Client: The target is a HicA family addiction module toxin from Micrococcaceae, possibly just one domain: MKTTKTKEVTKFLTAQGWSVIRSQGPHDVWAPPDGSKVFALPRHKETSPGIIRQLSKIFPQIPRSWK

The starting nanobody, numbered sequentially rather than by an antibody scheme, is: QVKLEESGGGSVQAGGSLRLSCAASGHTISDDLVGWFRQVPGKEREGVARIFLDDGKTWYADSVRDRFTISQDNAKNTVYLQMNSLKLEDTAIYYCTLFILGRDDIALIEPVWGQGTQVTVSS

Computed backbone of the complex, before any changes:
């Protein structure tokens, strides 16, 4: 997994129907419409490979350029 | 091991009230997100209410807004759902969920689920 621009990650999450349910603190908390899980995304310009790997566990279809 | 135990379900006439409890063990809930979900057999599970325990900020589904209130008792490590003006359509199995927040090395958070408690509203 590669360091990825956080704007690409937020765009991807939005395209999956996820939204920000909380914006306080160092992370935005994202959730699907049913609230069945949450993803705490740091507010950095770039998202680390470790976080991208965790995202791939939810969405195997993440862009190949992130891999 | 973290466990959730729901209680307070039962049968009630329409217009009545019930208070559900969700007691956590194996973890002190303090900076977590707690939610209530409900499921009618044959339908998808739906979110009912949630609370961020650090600042008390709440959210409610439109179908229960102004009738249900989520609250916390930190001394008892417990979250409550007060259900007022109950309707037939509130009949469901109610589940408590716990999202353990605040771990710096974890971004994906799967909830801990309780076993569920039945609420039956009759006319």
């Amino acid at each position: 997994m590669k360091t990825t621009k956080t704007k690409e990650v937020t765009k991807f999450l939005t395209a999956q129907g996820w939204s920000v349910i909380r914006s306080q603190g160092p992370h935005d908390v994202w959730a699907p419409p049913d609230g069945s899980k949450v993803f705490a995304l740091p507010r950095h310009k770039e998202t680390s490979p470790g976080i991208i790997r965790q995202l791939s566990k939810i969405f195997p279809q993440i862009p190949r350029s992130w891999k | 091991q973290v466990k959730l135990e729901e209680s307070g379900g039962g049968s009630v006439q329409a217009g009545g009230s019930l208070r559900l409890s969700c007691a956590a063990s194996g973890h002190t809930i303090s900076d977590d997100l707690v939610g209530w979900f409900r499921q009618v057999p044959g339908k998808e599970r739906e979110g009912v209410a949630r609370i961020f325990l650090d600042d008390g900020k709440t959210w409610y589904a439109d179908s229960v807004r102004d009738r249900f209130t989520i609250s916390q008792d930190n001394a008892k490590n417990t979250v409550y759902l007060q259900m007022n003006s109950l309707k037939l359509e509130d009949t469901a199995i109610y589940y408590c969920t716990l999202f353990i927040l605040g771990r710096d090395d974890i971004a994906l958070i799967e909830p801990v689920w309780g076993q569920g408690t039945q609420v039956t509203v009759s006319s």

Consultant: Every structure and every effect on binding here is a computed prediction, not a measurement.

Client: With phenylalanine in place of Ile100 and glutamate in place of Arg103, would the nanobody hold the target more firmly?

Consultant: No, about as firmly as before, by prediction. Neither CDR3 position keeps steady contact with the target before or after, which may explain the indifference. The starting sequence remains the working design.

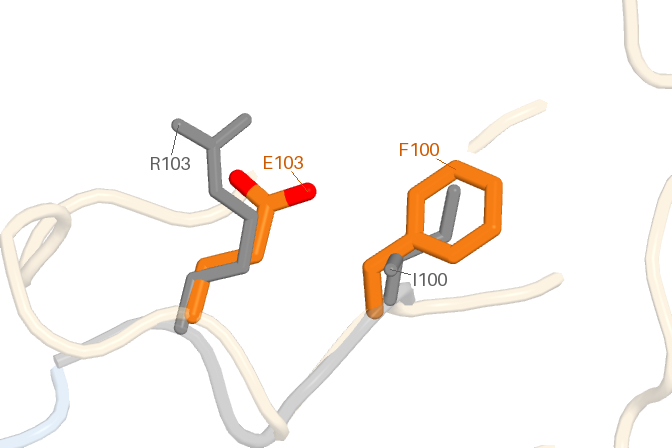
Phenylalanine at 100 and glutamate at 103, with old side chains gray, new ones orange, and blue reserved for target residues, none close enough to appear here. The close-ups each come from a single predicted structure, whose polar contacts are dashed; the text counts only contacts that most of the models share.

Client: Quick check on glutamate in place of Leu33 and tyrosine in place of Phe99: gain, loss, or wash?

Consultant: A large predicted loss. Leu33 in CDR1 grazes the target's Ile21 and Val38, while Phe99 in CDR3 rests against its Ser36, Lys37 and Val38. The mutant has no reliable placement. Polar groups may suit this greasy spot poorly, but either mutation could be responsible.

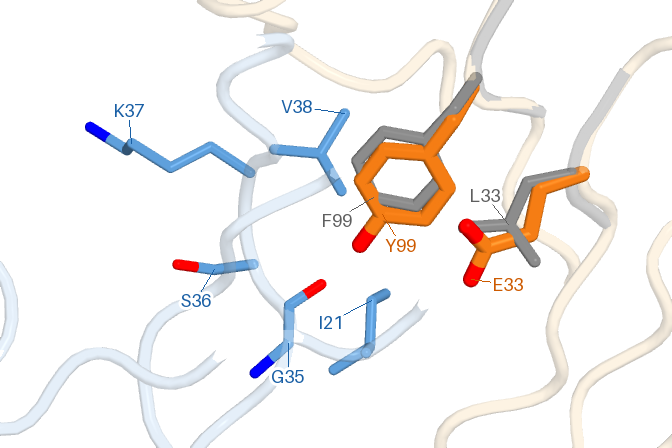
Glutamate at 33 and tyrosine at 99, overlaid on the earlier pose beside target Ile21, Lys37 and Val38.

Client: If a mutant with serine in place of Asp104 were built, would it beat the working design?

Consultant: Probably not; they are predicted to be even. This CDR3 aspartate has no lasting contact, and serine only brushes the target's His27, so the charge seems dispensable.

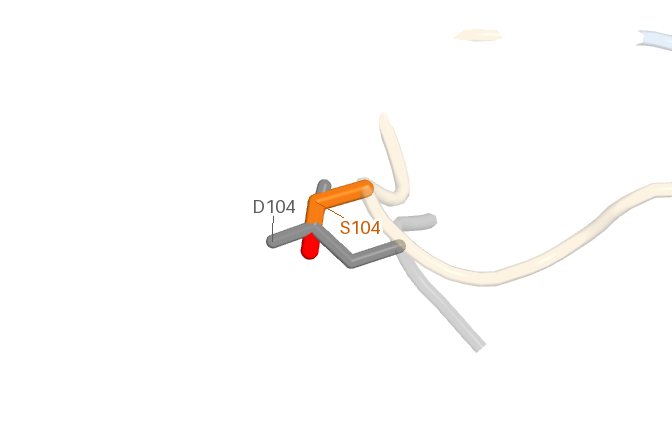
Serine at 104, with no target residue near enough to draw.

Client: Do leucine in place of Phe52 and leucine in place of Ala107 favor binding or disfavor it?

Consultant: Neither, the prediction suggests. In CDR2, position 52 keeps the target's Ile21 but lets go of Arg22. In CDR3, Leu107 retains the backbone hydrogen bond to target Ala40 and contact with Ile51, trading Phe39 and Gln54 for Pro42. Gains and losses may cancel.

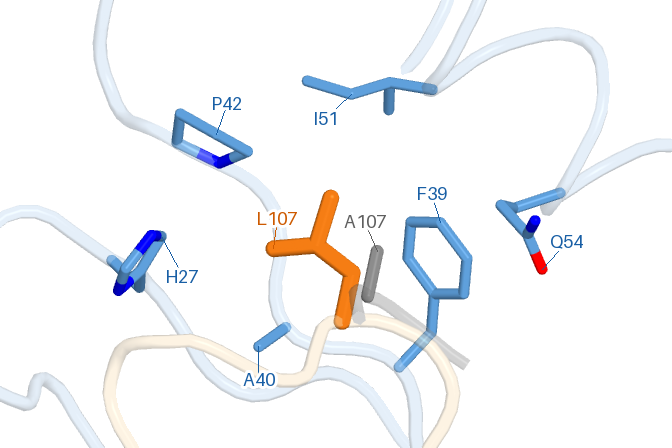
Leucine at 107 among target Phe39, Ala40, Pro42, Ile51 and Gln54.

Client: Would phenylalanine in place of Leu33 and isoleucine in place of Phe52 give a firmer hold?

Consultant: No, a weaker one is predicted. Phe33 presses more fully against the target's Ile21, Gly35 and Val38, but Ile52 loses target Arg22, and the nanobody's Phe37, Arg50 and Phe99 each shed contact. The new ring may displace its neighbors, though neither mutation is isolated.

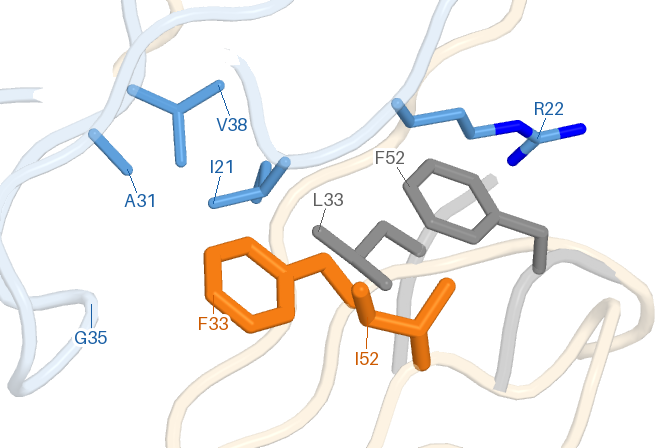
Phenylalanine at 33 and isoleucine at 52 near target Ile21, Arg22, Gly35 and Val38.

Client: Valine in place of Asp55 and valine in place of Phe99: gain, loss, or wash?

Consultant: A predicted loss. Asp55 in CDR2 only skims the target's Arg22 and Gln24, whereas Phe99 covers Ser36 through Val38. Losing the ring is a plausible cause, but the mutant lacks a dependable pose to show it.

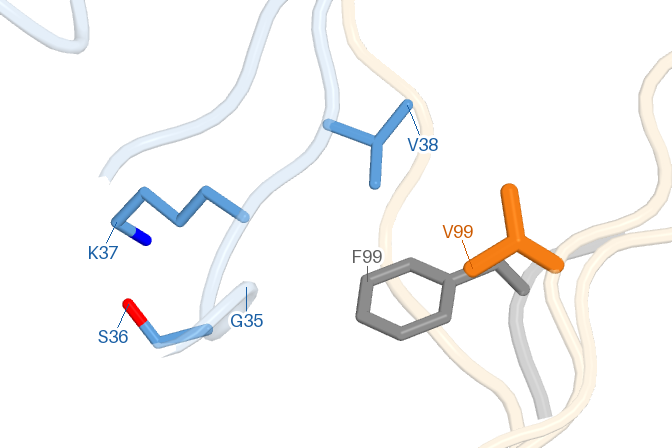
Valine at 99 with target Gly35, Ser36, Lys37 and Val38.

Client: Would a mutant with proline in place of Phe52 and glutamate in place of Asp55 outdo the working design?

Consultant: Most likely, yes, going by the prediction. Position 52 swaps its packing against the target's Ile21 and Arg22 for a backbone hydrogen bond to Arg22, and Glu55 gains a hydrogen bond involving backbone with target Gln24. The salt bridge to Arg22 passes from the nanobody's Asp54 to its Asp31. Proline may reshape CDR2 helpfully, but the credit belongs to the pair. Both enter the working design.

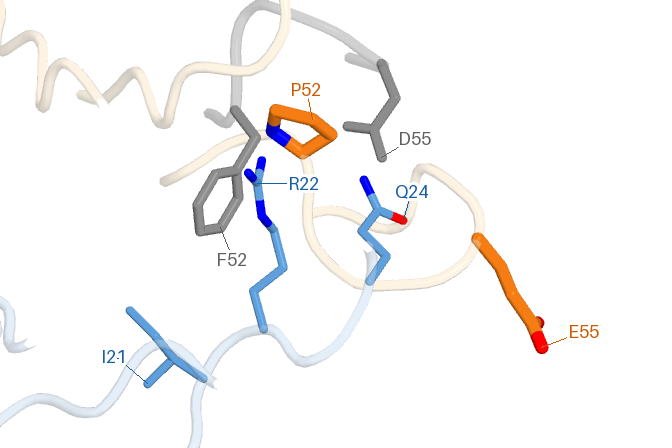
Proline at 52 and glutamate at 55 beside target Ile21, Arg22 and Gln24.

Client: Does glycine in place of Ala107 favor binding or disfavor it?

Consultant: It favors it, as modelled. Alanine's contacts with the target's Phe39, Ile51 and Gln54 go, but the backbone bond to Ala40 stays. Elsewhere, the nanobody's Arg50 and Trp59 engage the target's Pro33 and Asp34 loop, while its Pro52 and Asp54 lose hydrogen bonds. Glycine's flexibility may let the nanobody settle differently. It joins the working design.

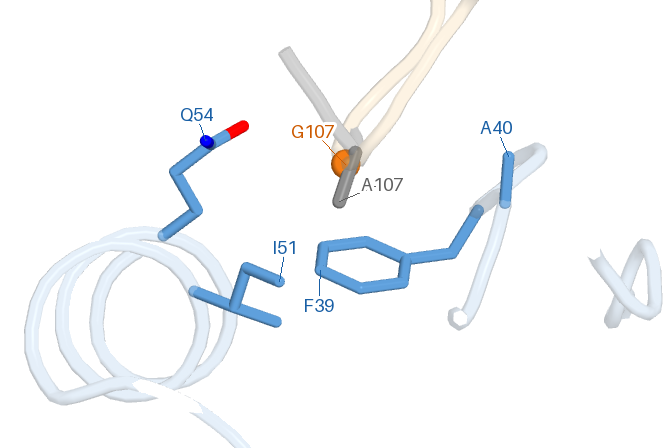
Glycine at 107 near target Phe39, Ala40, Ile51 and Gln54.

Client: With serine in place of Leu101 and lysine in place of Gly107, is the grip firmer?

Consultant: No, it is predicted to be far weaker. Leu101 in CDR3 lies against the target's Arg22, and Gly107 bonds to its Ala40; the mutant finds no convincing pose. A charge near target Phe39 and Ile51 could be costly, as could losing the leucine.

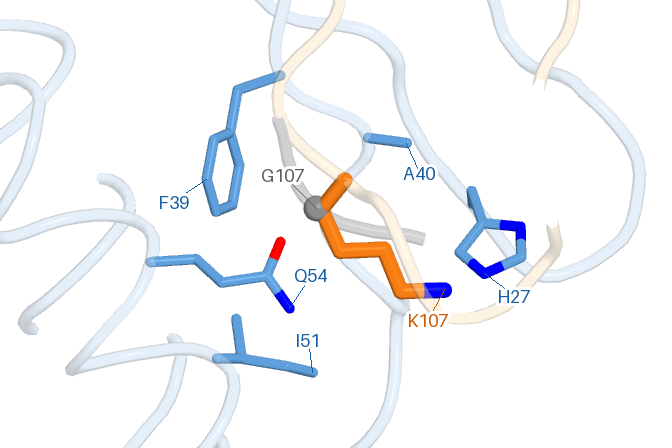
Lysine at 107 with target His27, Phe39, Ala40, Ile51 and Gln54.

Client: Histidine in place of Trp59 and lysine in place of Ile106: gain, loss, or wash?

Consultant: A loss, in the prediction. Trp59 in CDR2 covers the target's Pro33 and Asp34, while histidine hardly reaches Pro33. Lys106 in CDR3 keeps target Pro42 and Ile51 but drops His27. Both mutations give up hydrophobic character, so either might matter.

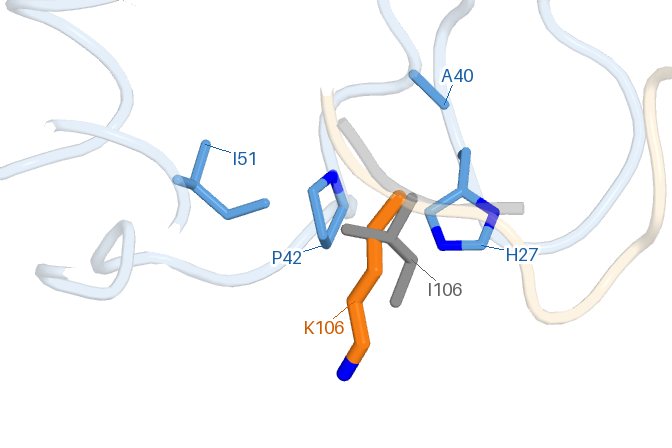
Lysine at 106 beside target His27, Ala40, Pro42 and Ile51.

Client: Would a mutant with valine in place of Asp31 and glutamate in place of Ile109 beat the working design?

Consultant: Probably not; it is expected to fall far short. Val31 in CDR1 still touches the target's Arg22 but forfeits the salt bridge and hydrogen bond. Glu109 in CDR3 keeps isoleucine's backbone bond and packing with target Val38, yet sets a charge against that nonpolar side chain. Either could hurt.

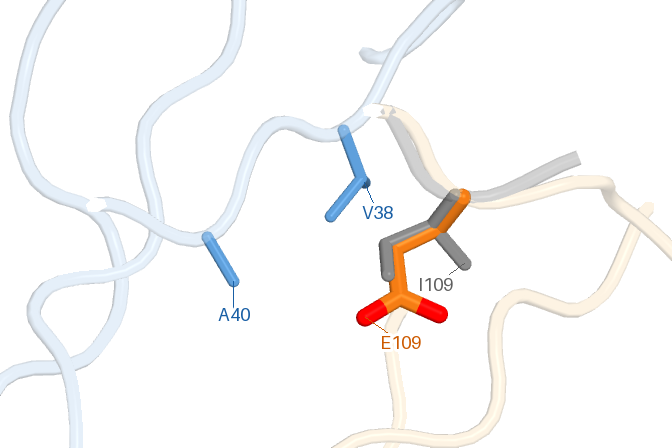
Glutamate at 109 next to target Val38 and Ala40.

Client: Does methionine in place of Leu33 help binding or hinder it?

Consultant: Neither, it seems from the prediction. Methionine turns light touches on the target's Gly35 and Val38 into closer packing and leaves Ile21. One flexible hydrophobic side chain apparently does as well as the other, and the working design keeps leucine.

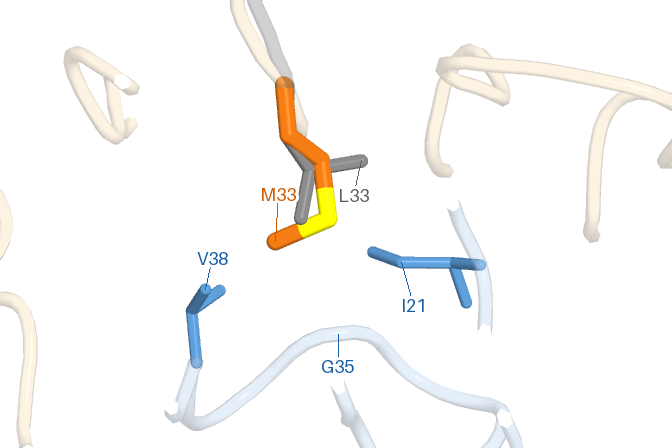
Methionine at 33 near target Ile21, Gly35 and Val38.

Client: Would lysine in place of Leu53 and aspartate in place of Leu101 tighten the hold?

Consultant: No, they are predicted to loosen it. Asp101 gains a salt bridge to the target's Arg22 and a hydrogen bond to its His27. However, Lys53 in CDR2 abandons target Ile21, and the nanobody's Asp105 loses its bond to His27. The new polar contacts may not repay the loss of the leucines.

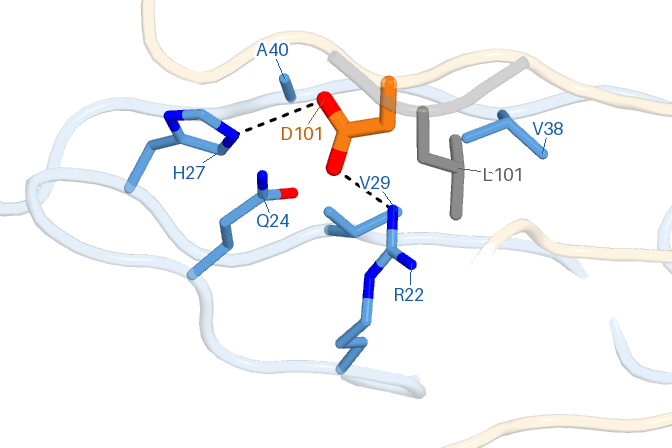
Aspartate at 101 with target Arg22, Gln24, His27 and Val29.

Client: Leucine in place of Ile106 and histidine in place of Gly107: gain, loss, or wash?

Consultant: A large computed loss. His107 spreads across the target's His27, Phe39, Pro42, Ile51 and Gln54, while Leu106 leaves isoleucine's site on His27, Pro42 and Ile51 and merely grazes Ala40. Histidine may be crowding out its neighbor, though the two effects can't be separated.

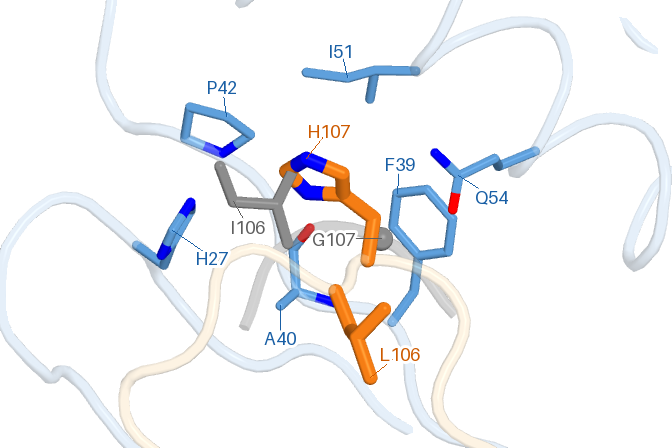
Histidine at 107 and leucine at 106 among target His27, Phe39, Ala40, Pro42 and Ile51.

Client: If built with methionine in place of Leu33 and aspartate in place of Glu55, would the mutant beat the working design?

Consultant: Most likely, yes, on the predicted binding. Met33 sits against the target's Gly35. Where Glu55 only brushes the target, the restored Asp55 packs against its Ile21, and both Asp55 and the nanobody's Asp54 form backbone hydrogen bonds with that residue. Since methionine alone makes little difference, the shorter acid probably matters, perhaps together with it. Both carry forward.

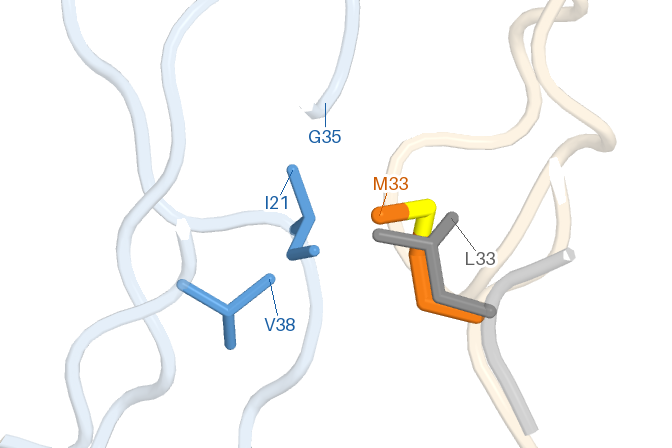
Methionine at 33 beside target Ile21, Gly35 and Val38.

Client: Does valine in place of Phe99, by itself, favor binding or disfavor it?

Consultant: It disfavors it, by prediction. Valine keeps the target's Val38 but loses Lys37, and the nanobody's Phe37 and Arg50 lose contacts with the adjoining target loop. The ring's reach seems to steady this region.

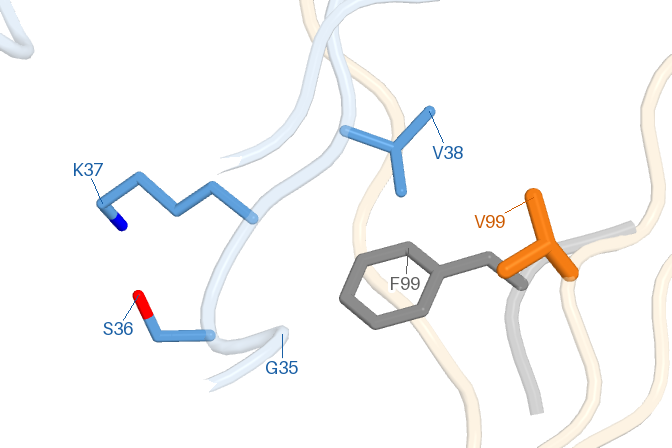
Valine at 99 near target Ser36, Lys37 and Val38.

Client: With serine in place of Gly107, would the nanobody hold on more firmly?

Consultant: No, much less firmly, as modelled. Serine adds contact with the target's Phe39 and hydrogen bonds to its Ala40 and Gln54, while the nanobody's Leu53 and Asp55 stop packing against target Ile21. The contacts don't explain so large a drop. Size alone is unlikely to, since leucine is tolerated in the earlier double mutant; polarity or lost flexibility may contribute.

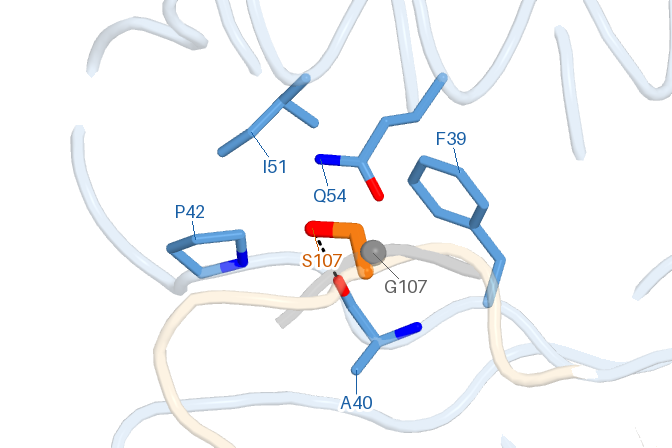
Serine at 107 with target Phe39, Ala40, Ile51 and Gln54.

Client: Alanine in place of Phe99: gain, loss, or wash?

Consultant: A predicted loss. Like valine, alanine touches the target's Val38 but misses Lys37. Extra packing by the nanobody's Met33 and Phe37 apparently cannot replace the ring, so phenylalanine stays.

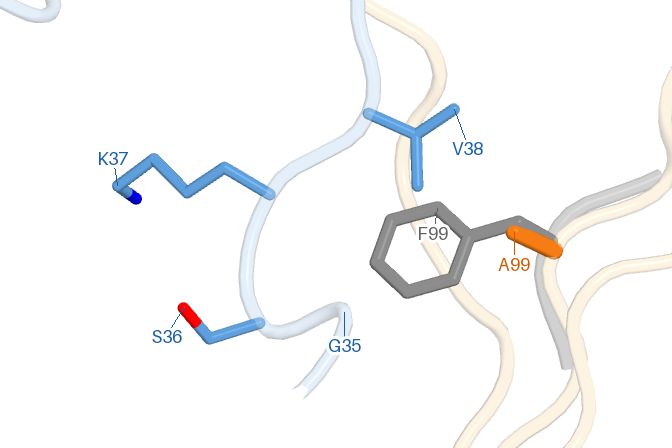
Alanine at 99 beside target Ser36, Lys37 and Val38.

Client: Which design comes out best overall?

Consultant: The one with methionine in place of Leu33, proline in place of Phe52 and glycine in place of Ala107, with position 55 back to aspartate. It is predicted to bind far better than the start, with a confidently modelled interface: QVKLEESGGGSVQAGGSLRLSCAASGHTISDDMVGWFRQVPGKEREGVARIPLDDGKTWYADSVRDRFTISQDNAKNTVYLQMNSLKLEDTAIYYCTLFILGRDDIGLIEPVWGQGTQVTVSS

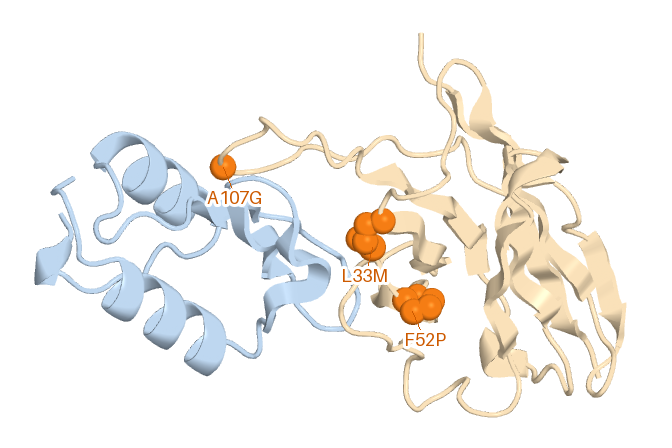
The whole final complex, with the target pale blue, the nanobody pale orange and side chains that differ from the start as orange spheres.

Client: What does this target want from a binder?

Consultant: The predictions favor backbone pairing flanked by hydrophobic side chains. In CDR3, Gly107 and Ile109 hydrogen-bond to the backbone of the target's Ala40 and Val38. Around them, Ile106 covers target His27, Pro42 and Ile51, Leu108 covers Phe39 and Ile58, and Phe99 covers Lys37 and Val38. The clearest preferences, from single mutations, are glycine at 107 and phenylalanine over small side chains at 99.

On the target's Ile21 and Arg22 strand, the favored arrangement has proline at nanobody position 52, leucines at 53 and 101, and aspartates at 31, 54 and 55. The nanobody's Arg50 and Trp59 hold the target's Pro33 and Asp34 loop, with methionine or leucine nearby at 33. Most of this evidence is less direct, coming from paired mutations or contacts alone.

The predictions argue against serine at 107 and, less certainly, against lysine or histidine there and charges replacing the hydrophobic contact residues. Positions 100, 103 and 104 look tolerant in the starting design. Extra contacts alone are a poor guide, since several mutants gain them and still lose predicted binding.